Scientist: A phenylalanine sits on a helix of our target, a MerR family DNA-binding protein from Cyanophyceae, with other aromatic residues nearby. The binder is a nanobody.

The target sequence is: MSAQDKKLFFIGQIAKLSGISITTIRYYEDLGLIKASGRTDSGFRQFSLKVLSYLEFIKQCQSFGLSLQEIKELFRIYDQQSTLTDETKRRLEDKILMLDNQIEALISLQAELKKLLSERINQ

The starting nanobody is: EVQLVESGGGVVQPGGSLRLSCAASGFSFSNYMLYWYRQAAGIERELIASISKDSITVYVDSVKGRFTISRDNSENTMYLQMNSLRAEDTGLYYCAAERLGFNLFNPLIYWGQGTLVTVSS

The two are predicted to dock like this:
């Protein structure tokens, strides 16, 4: 069952499903972060549901402090399977280290909160 | 193990109703985009309805107003209420679940095995 969904949707339907405004979706398209899969004869943009994955990825990356330019570079590397430059490799390694540090801090916070909750409830 | 199981398919006369269910095990629906697809004989599988994690729904025109997708995250179950059924609604109905976001470069869509709906006189 390897058939792909070929149904296309207007930008308004994508905005509803993603929770991202039409204006922001158009801005991402203008920046080259996403692209329409086609247009109607009247010129209205149509998108496949795959664009929802790109939109959510952008939103999640921004929540962790990546810029739109950094996200665009990630898409370029992945989509083109380009050879990594030393600078790009270094930037990715720095970002991974930053994420590792954030994960460790969150795990430590979670452990402290669980401990506090257990101690206060079992008084 | 991740599993989606559809149920509620059957034979119904034109104008009748069916309610399909899709139950998940091995993961929680809470952060998933959910879909219903159908496949008629000799036709590619087509999306018919979708529902976001926030219960926002989108339908294709051929089912809009007749079908209602819904989700109950506490029961880990999605539903498709199918009213005013027509012969062209006959087919195999699949549920699908996709977690959007950081798995973009390794996309994973979970599929059910399908439940058959036959609309005949």
């Amino acid at each position: 069952m390897s058939a792909q969904d070929k149904k296309l949707f207007f930008i308004g339907q994508i905005a509803k499903l993603s929770g991202i405004s039409i204006t922001t979706i158009r801005y991402y398209e203008d920046l080259g972060l996403i692209k329409a899969s086609g247009r109607t004869d009247s010129g209205f943009r149509q998108f496949s549901l795959k664009v929802l994955s790109y939109l959510e990825f952008i939103k999640q990356c921004q929540s962790f402090g990546l810029s739109l330019q950094e996200i665009k570079e990630l898409f370029r590397i992945y989509d083109q399977q380009s050879t990594l430059t030393d600078e790009t490799k270094r930037r990715l390694e720095d970002k991974i280290l930053m994420l590792d540090n954030q994960i460790e801090a969150l795990i430590s916070l979670q452990a402290e909160l669980k401990k506090l909750l257990s101690e206060r409830i079992n008084q | 193990e991740v599993q989606l199981v559809e149920s509620g398919g059957g034979v119904v006369q034109p104008g009748g109703s069916l309610r399909l269910s899709c139950a998940a095990s091995g993961f929680s629906f809470s952060n998933y985009m959910l879909y219903w697809y159908r496949q008629a004989a000799g036709i590619e599988r087509e999306l018919i309805a979708s529902i976001s994690k926030d219960s926002i729904t989108v339908y294709v025109d051929s089912v809009k107003g007749r079908f209602t997708i819904s989700r109950d995250n506490s029961e880990n179950t999605m539903y498709l209420q199918m009213n005013s059924l027509r012969a062209e609604d006959t087919g195999l109905y699949y549920c699908a679940a996709e977690r959007l976001g950081f798995n973009l470069f390794n996309p994973l869509i979970y599929w059910g095995q399908g439940t058959l709906v036959t609309v005949s006189s």

Colleague: That is the target's Phe57. Every structure and binding effect we discuss is a computational prediction, not a measurement. Each design is compared with the parent sequence, meaning the best one up to that point.

Scientist: Does G101N, in CDR3, reduce the binder's affinity for the target?

Colleague: Yes, it sharply reduces predicted affinity. The binder's Gly101 just grazes the target's Ser53, Glu56, Phe57 and Gln60, and with asparagine no reliable binding arrangement emerges. There may be too little room for a side chain so near the helix.

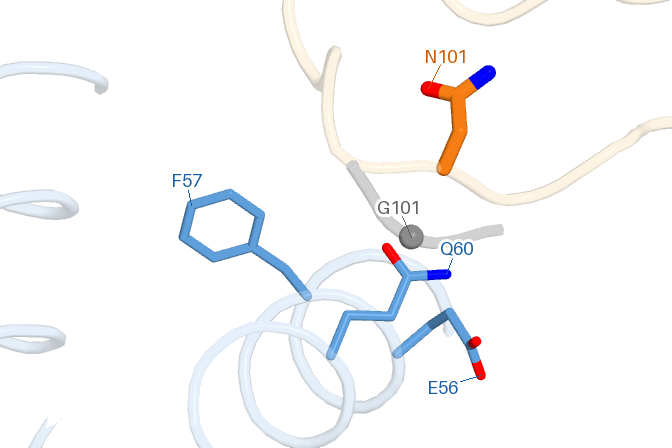
G101N is shown near the target's Glu56, Phe57 and Gln60, with the old residue gray, the new one orange and target residues blue. In every panel, a dashed line is a polar contact in that particular model; only those that persist from model to model count as bonds in the text.

Scientist: With M33I, in CDR1, is binding tightened or loosened?

Colleague: Loosened, by the look of the prediction. Met33 rests against the target's Leu17 and Leu52, while the isoleucine design cannot be placed with confidence. Both side chains are hydrophobic, so methionine's reach and flexibility may be what matters.

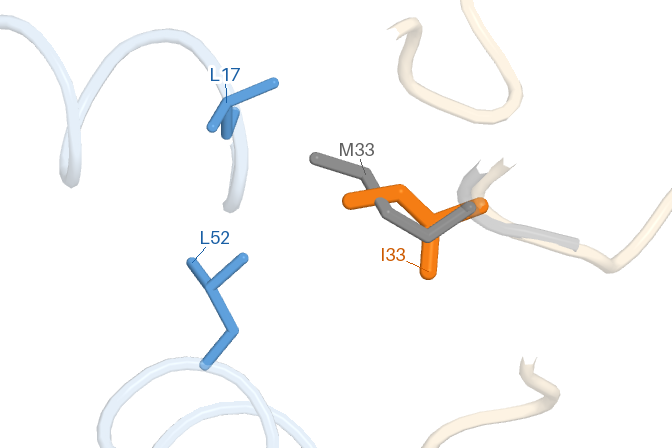
M33I is shown with the target's Leu17 and Leu52.

Scientist: Does S52K, in CDR2, undermine what the parent sequence already does well?

Colleague: Yes, it badly undermines predicted binding. The binder's small Ser52 sits against the target's Leu17, and lysine leaves no convincing complex. A long, charged side chain is probably hard to accommodate beside that leucine.

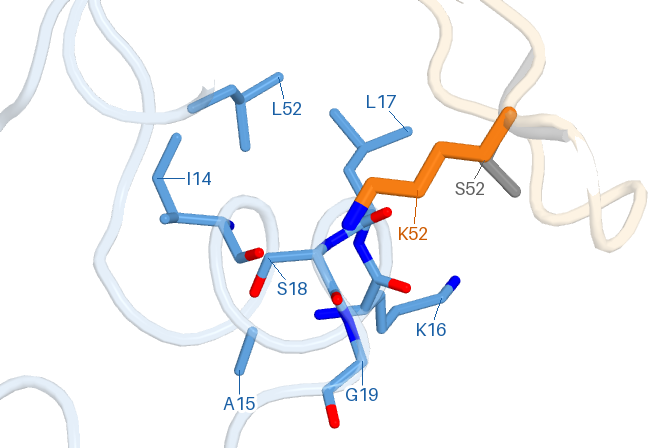
S52K is overlaid on the parent's pose, beside the target's Leu52 and the stretch from Ile14 to Gly19.

Scientist: Verdict on F105Y, in CDR3?

Colleague: Neutral, as predicted, so the parent sequence stays. Phe105 contacts the target's Phe57, Phe75 and Tyr78, and its backbone hydrogen-bonds to Tyr78. Tyrosine retains only the packing against Tyr78. The contacts don't explain why that costs so little.

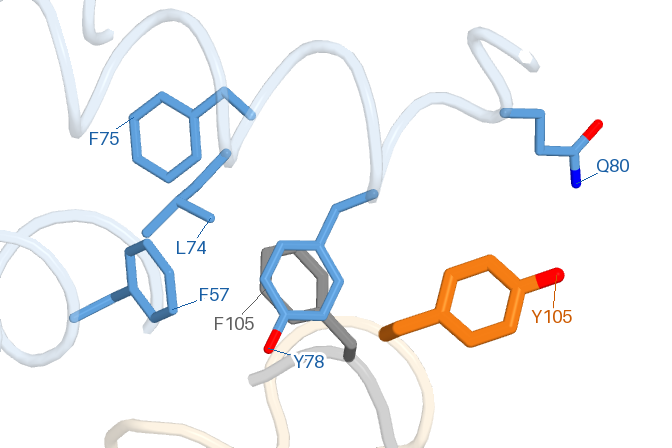
F105Y is shown among the target's Phe57, Leu74, Phe75 and Tyr78.

Scientist: Does L104F, next door, reduce affinity?

Colleague: No, it raises predicted affinity, and this becomes the parent sequence. Phenylalanine meets the target's Ser53, Tyr54, Phe57 and Phe75, just as leucine does, although the binder's Phe105 loses touch with Phe75. A broad ring plausibly fills this aromatic patch more completely.

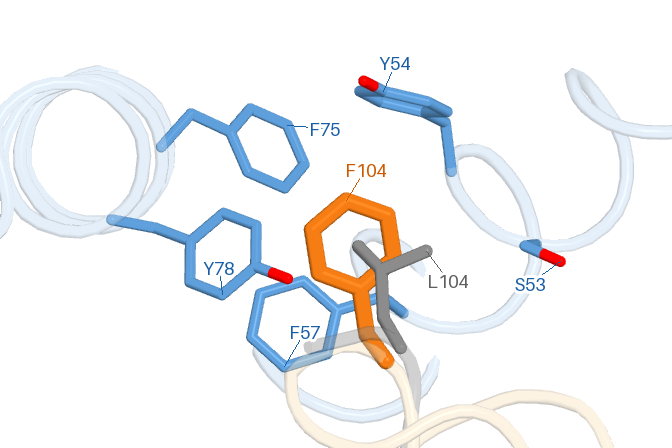
L104F is shown with the target's Ser53, Tyr54, Phe57, Phe75 and Tyr78.

Scientist: With F104V at the same position, is binding tightened or loosened?

Colleague: Seemingly neither, in the prediction, so Phe104 stays. Valine keeps the target's Ser53, Tyr54 and Phe57 but misses Phe75. Meanwhile the binder's Glu44 gains packing against the target's Lys6, and its Gly101 backbone gains a hydrogen bond to Ser53. Those additions may offset the smaller side chain.

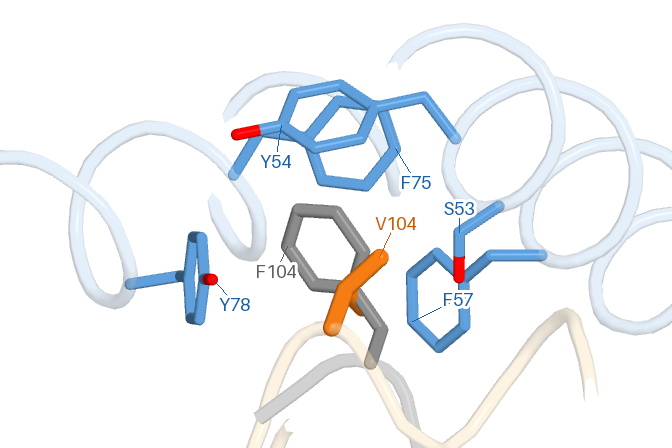
F104V is shown beside the target's Ser53, Tyr54, Phe57, Phe75 and Tyr78.

Scientist: Does S50T, in CDR2, undermine the parent sequence?

Colleague: No, it is predicted to build on it, and Thr50 is carried forward. Serine only brushes the target's Leu17, whereas threonine settles against it. The added methyl group likely gives that leucine more nonpolar surface to meet, with little extra bulk.

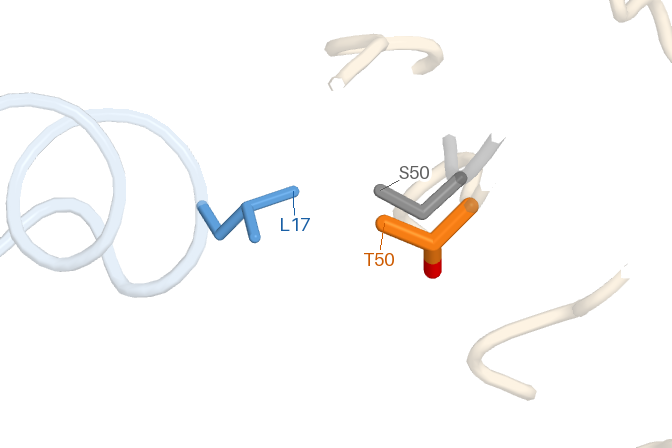
S50T is shown next to the target's Leu17.

Scientist: Verdict on E98Y, in CDR3?

Colleague: Strongly detrimental to predicted binding. Glu98 hydrogen-bonds to the target's Ser53 in the starting design but hardly reaches it in this parent. With tyrosine, there is no dependable pose. The ring may be too bulky, though such a faint contact cannot account for so large a loss.

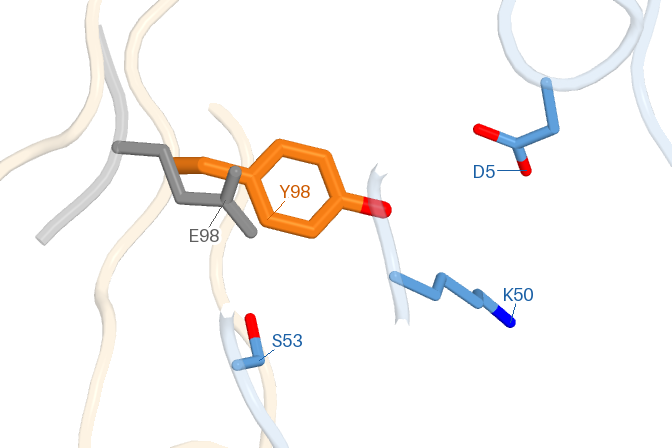
E98Y is shown with the target's Asp5, Lys50 and Ser53.

Scientist: Does F102L, also in CDR3, reduce affinity?

Colleague: No, computed affinity rises, and Leu102 joins the parent sequence. Either residue lies against the target's Phe57, Gln60, Cys61 and Phe64, with a backbone hydrogen bond to Gln60. The gains are elsewhere: the binder's Thr50 now reaches the target's Leu49, and its Phe105 reaches Leu74. Perhaps the smaller leucine lets the nanobody seat more snugly.

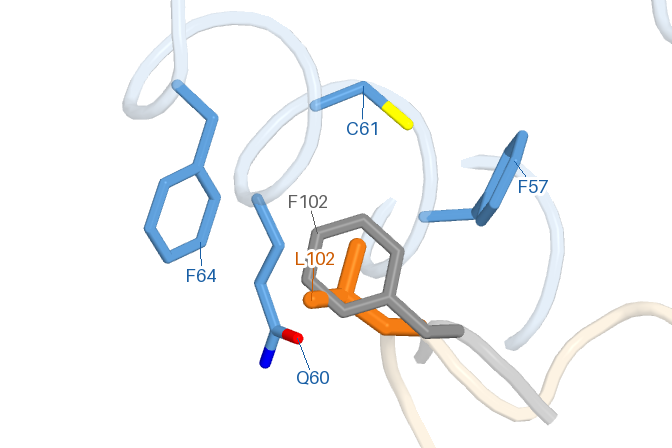
F102L is shown against the target's Phe57, Gln60, Cys61 and Phe64.

Scientist: With E98M, is binding tightened or loosened?

Colleague: Greatly loosened, going by the prediction. Glu98 has no persistent target contact in this parent, yet the methionine design finds no trustworthy pose. Since tyrosine fares similarly, the glutamate may help shape CDR3 or supply a useful charge, but that is an inference.

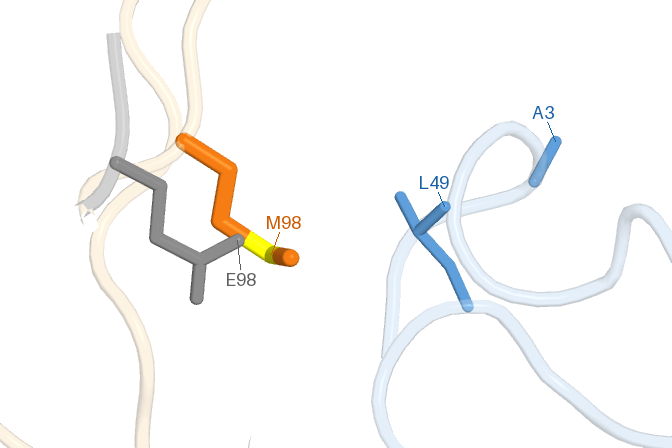
E98M is shown with the target's Ala3 and Leu49.

Scientist: Does F104Y undermine what the parent sequence does well?

Colleague: Yes, modelled binding suffers severely. Phe104 now contacts the target's Ser53, Tyr54, Phe57, Phe75 and Tyr78, and tyrosine loses Tyr78. The binder's Ile56 also parts from the target's Leu17, and its Leu102 from Cys61. Burying a hydroxyl without a hydrogen-bond partner is costly, which may be the trouble in this largely nonpolar patch.

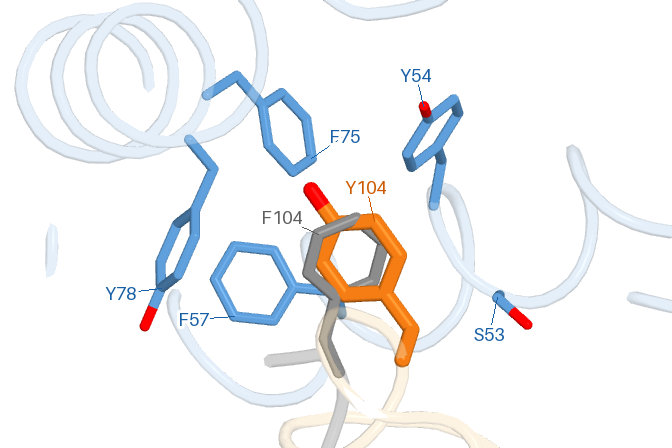
F104Y is shown among the target's Ser53, Tyr54, Phe57, Phe75 and Tyr78.

Scientist: Verdict on Y59M, in CDR2?

Colleague: Neutral in the prediction, and it is not kept. Neither residue makes lasting contact with the target, which probably explains the tolerance. The binder's Thr50 and Ile56 lose their respective contacts with the target's Leu49 and Leu17, at no evident cost.

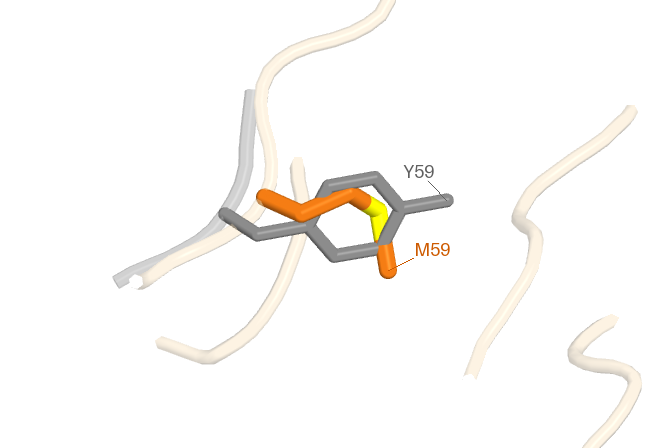
Y59M is shown with no target residue close enough to draw.

Scientist: Does T50V reduce affinity?

Colleague: No, it leaves predicted affinity about as it is, and Thr50 remains. Valine holds on to the target's Leu17 but not Leu49. It resembles threonine in shape and lacks the hydroxyl, suggesting that a small branched side chain matters here more than hydrogen bonding.

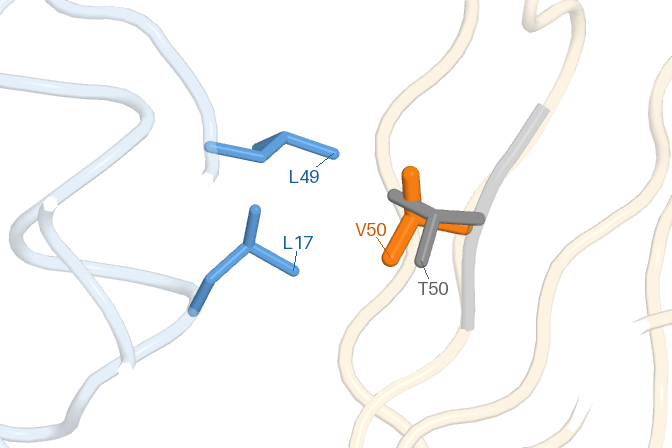
T50V is shown with the target's Leu17 and Leu49.

Scientist: With F105L, is binding tightened or loosened?

Colleague: Loosened, as modelled. Phe105 spans the target's Phe57, Leu74 and Tyr78, while leucine reaches only Tyr78. The binder's Thr50 also loses the target's Leu49, and its Leu102 loses Cys61. Being hydrophobic seems insufficient at this position.

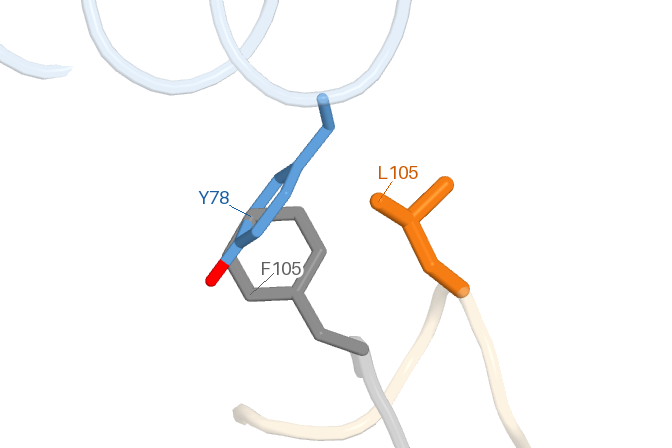
F105L is shown by the target's Tyr78, with the parent overlaid on the new pose.

Scientist: Does L100Y, in CDR3, undermine the parent sequence?

Colleague: Yes, it weakens predicted binding. Both residues lie against the target's Leu52, Ser53 and Glu56. However, the binder's Leu47 and Thr50 come away from the target's Leu49, while its Tyr37 picks up Gln4. The larger ring may nudge the nanobody off that hydrophobic contact.

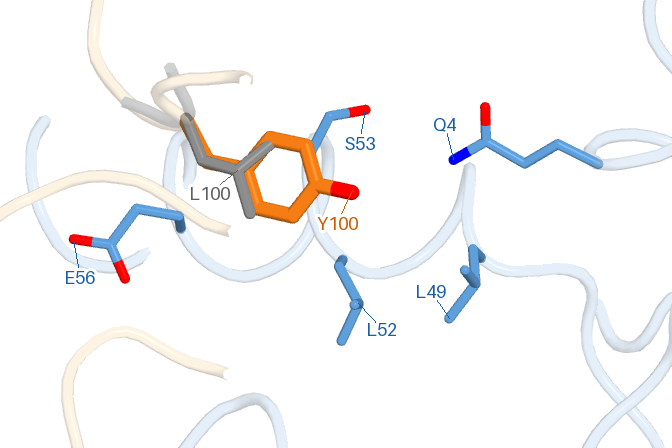
L100Y is shown with the target's Gln4, Leu49, Leu52, Ser53 and Glu56.

Scientist: Verdict on Y59H?

Colleague: Neutral for computed binding, so Tyr59 stays. Histidine, like tyrosine, has no stable contact with the target. The binder's Met33 regains contact with the target's Leu17, without a clear benefit.

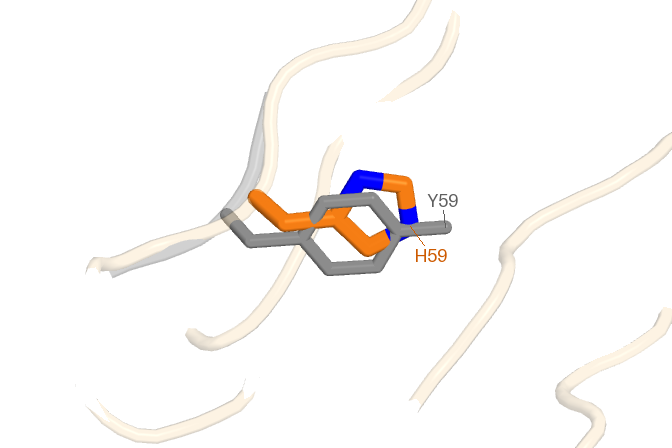
Y59H is shown without target residues, as none lies close enough.

Scientist: Does F105I reduce affinity?

Colleague: Yes, expected affinity falls. Isoleucine keeps the target's Tyr78 but gives up Phe57 and Leu74. The binder's Leu102 also stops packing against Gln60 and Cys61, and its Thr50 against Leu49. Tyrosine, in an earlier parent, likewise touches only Tyr78 yet keeps pace, so an aromatic ring may matter in a way the contacts miss.

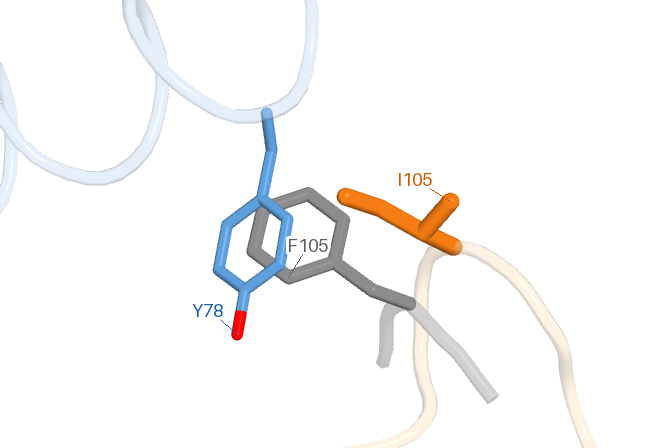
F105I is shown by the target's Tyr78, with the parent superimposed on the new pose.

Scientist: With F104N, is binding tightened or loosened?

Colleague: Much loosened, by the look of the model. Asparagine merely skims the target's Ser53, abandoning the aromatic residues that Phe104 meets. The binder's Thr50, Ile56 and Leu102 also lose the target's Leu49, Leu17 and Cys61, respectively. Since the small valine is tolerated, polarity is a likelier cause than size.

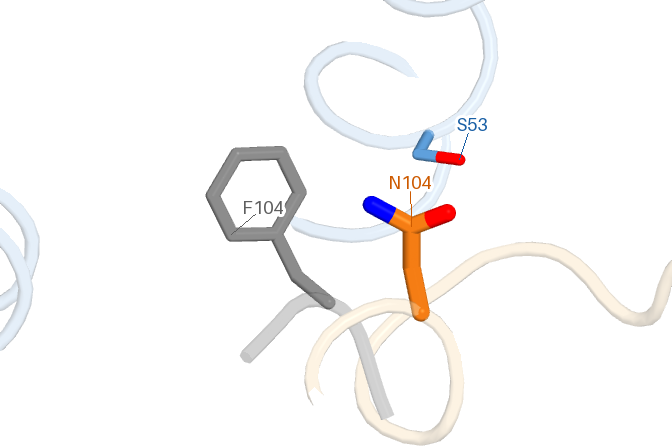
F104N is shown near the target's Ser53, with the parent overlaid on the new pose.

Scientist: Which design ranks highest overall?

Colleague: The one carrying S50T+F102L+L104F. Its predicted binding is far better than the starting design's, with moderate confidence in the modelled interface.

Its sequence is: EVQLVESGGGVVQPGGSLRLSCAASGFSFSNYMLYWYRQAAGIERELIATISKDSITVYVDSVKGRFTISRDNSENTMYLQMNSLRAEDTGLYYCAAERLGLNFFNPLIYWGQGTLVTVSS

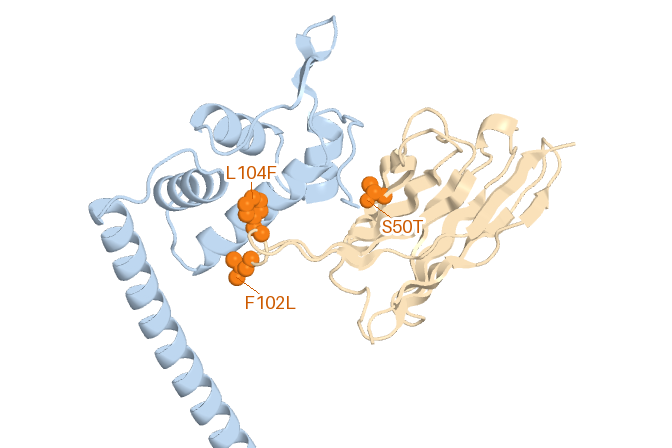
The whole complex is shown with the target pale blue, the binder pale orange and the side chains of S50T+F102L+L104F as orange spheres.

Scientist: So what does this target want from a binder?

Colleague: The predictions favor a hydrophobic CDR3 gathered around the target's Phe57. On the binder, that means leucine over phenylalanine at 102, an aromatic ring at 105 and a nonpolar residue at 104, where phenylalanine beats leucine and valine roughly matches phenylalanine. Leucine suits position 100 better than tyrosine does.

They also favor covering the target's Leu17 and Leu49, with a small branched residue, threonine or valine, at binder position 50. The binder's Tyr35, Leu47, Ile56 and Val58 share that surface, though no substitution here tests them. Position 59 tolerates methionine or histidine.

The predictions argue against polar groups at 104, leucine or isoleucine at 105, asparagine in place of Gly101 and lysine in place of Ser52. They also favor keeping the binder's Met33 and Glu98, since a residue with little direct contact can still be costly to replace.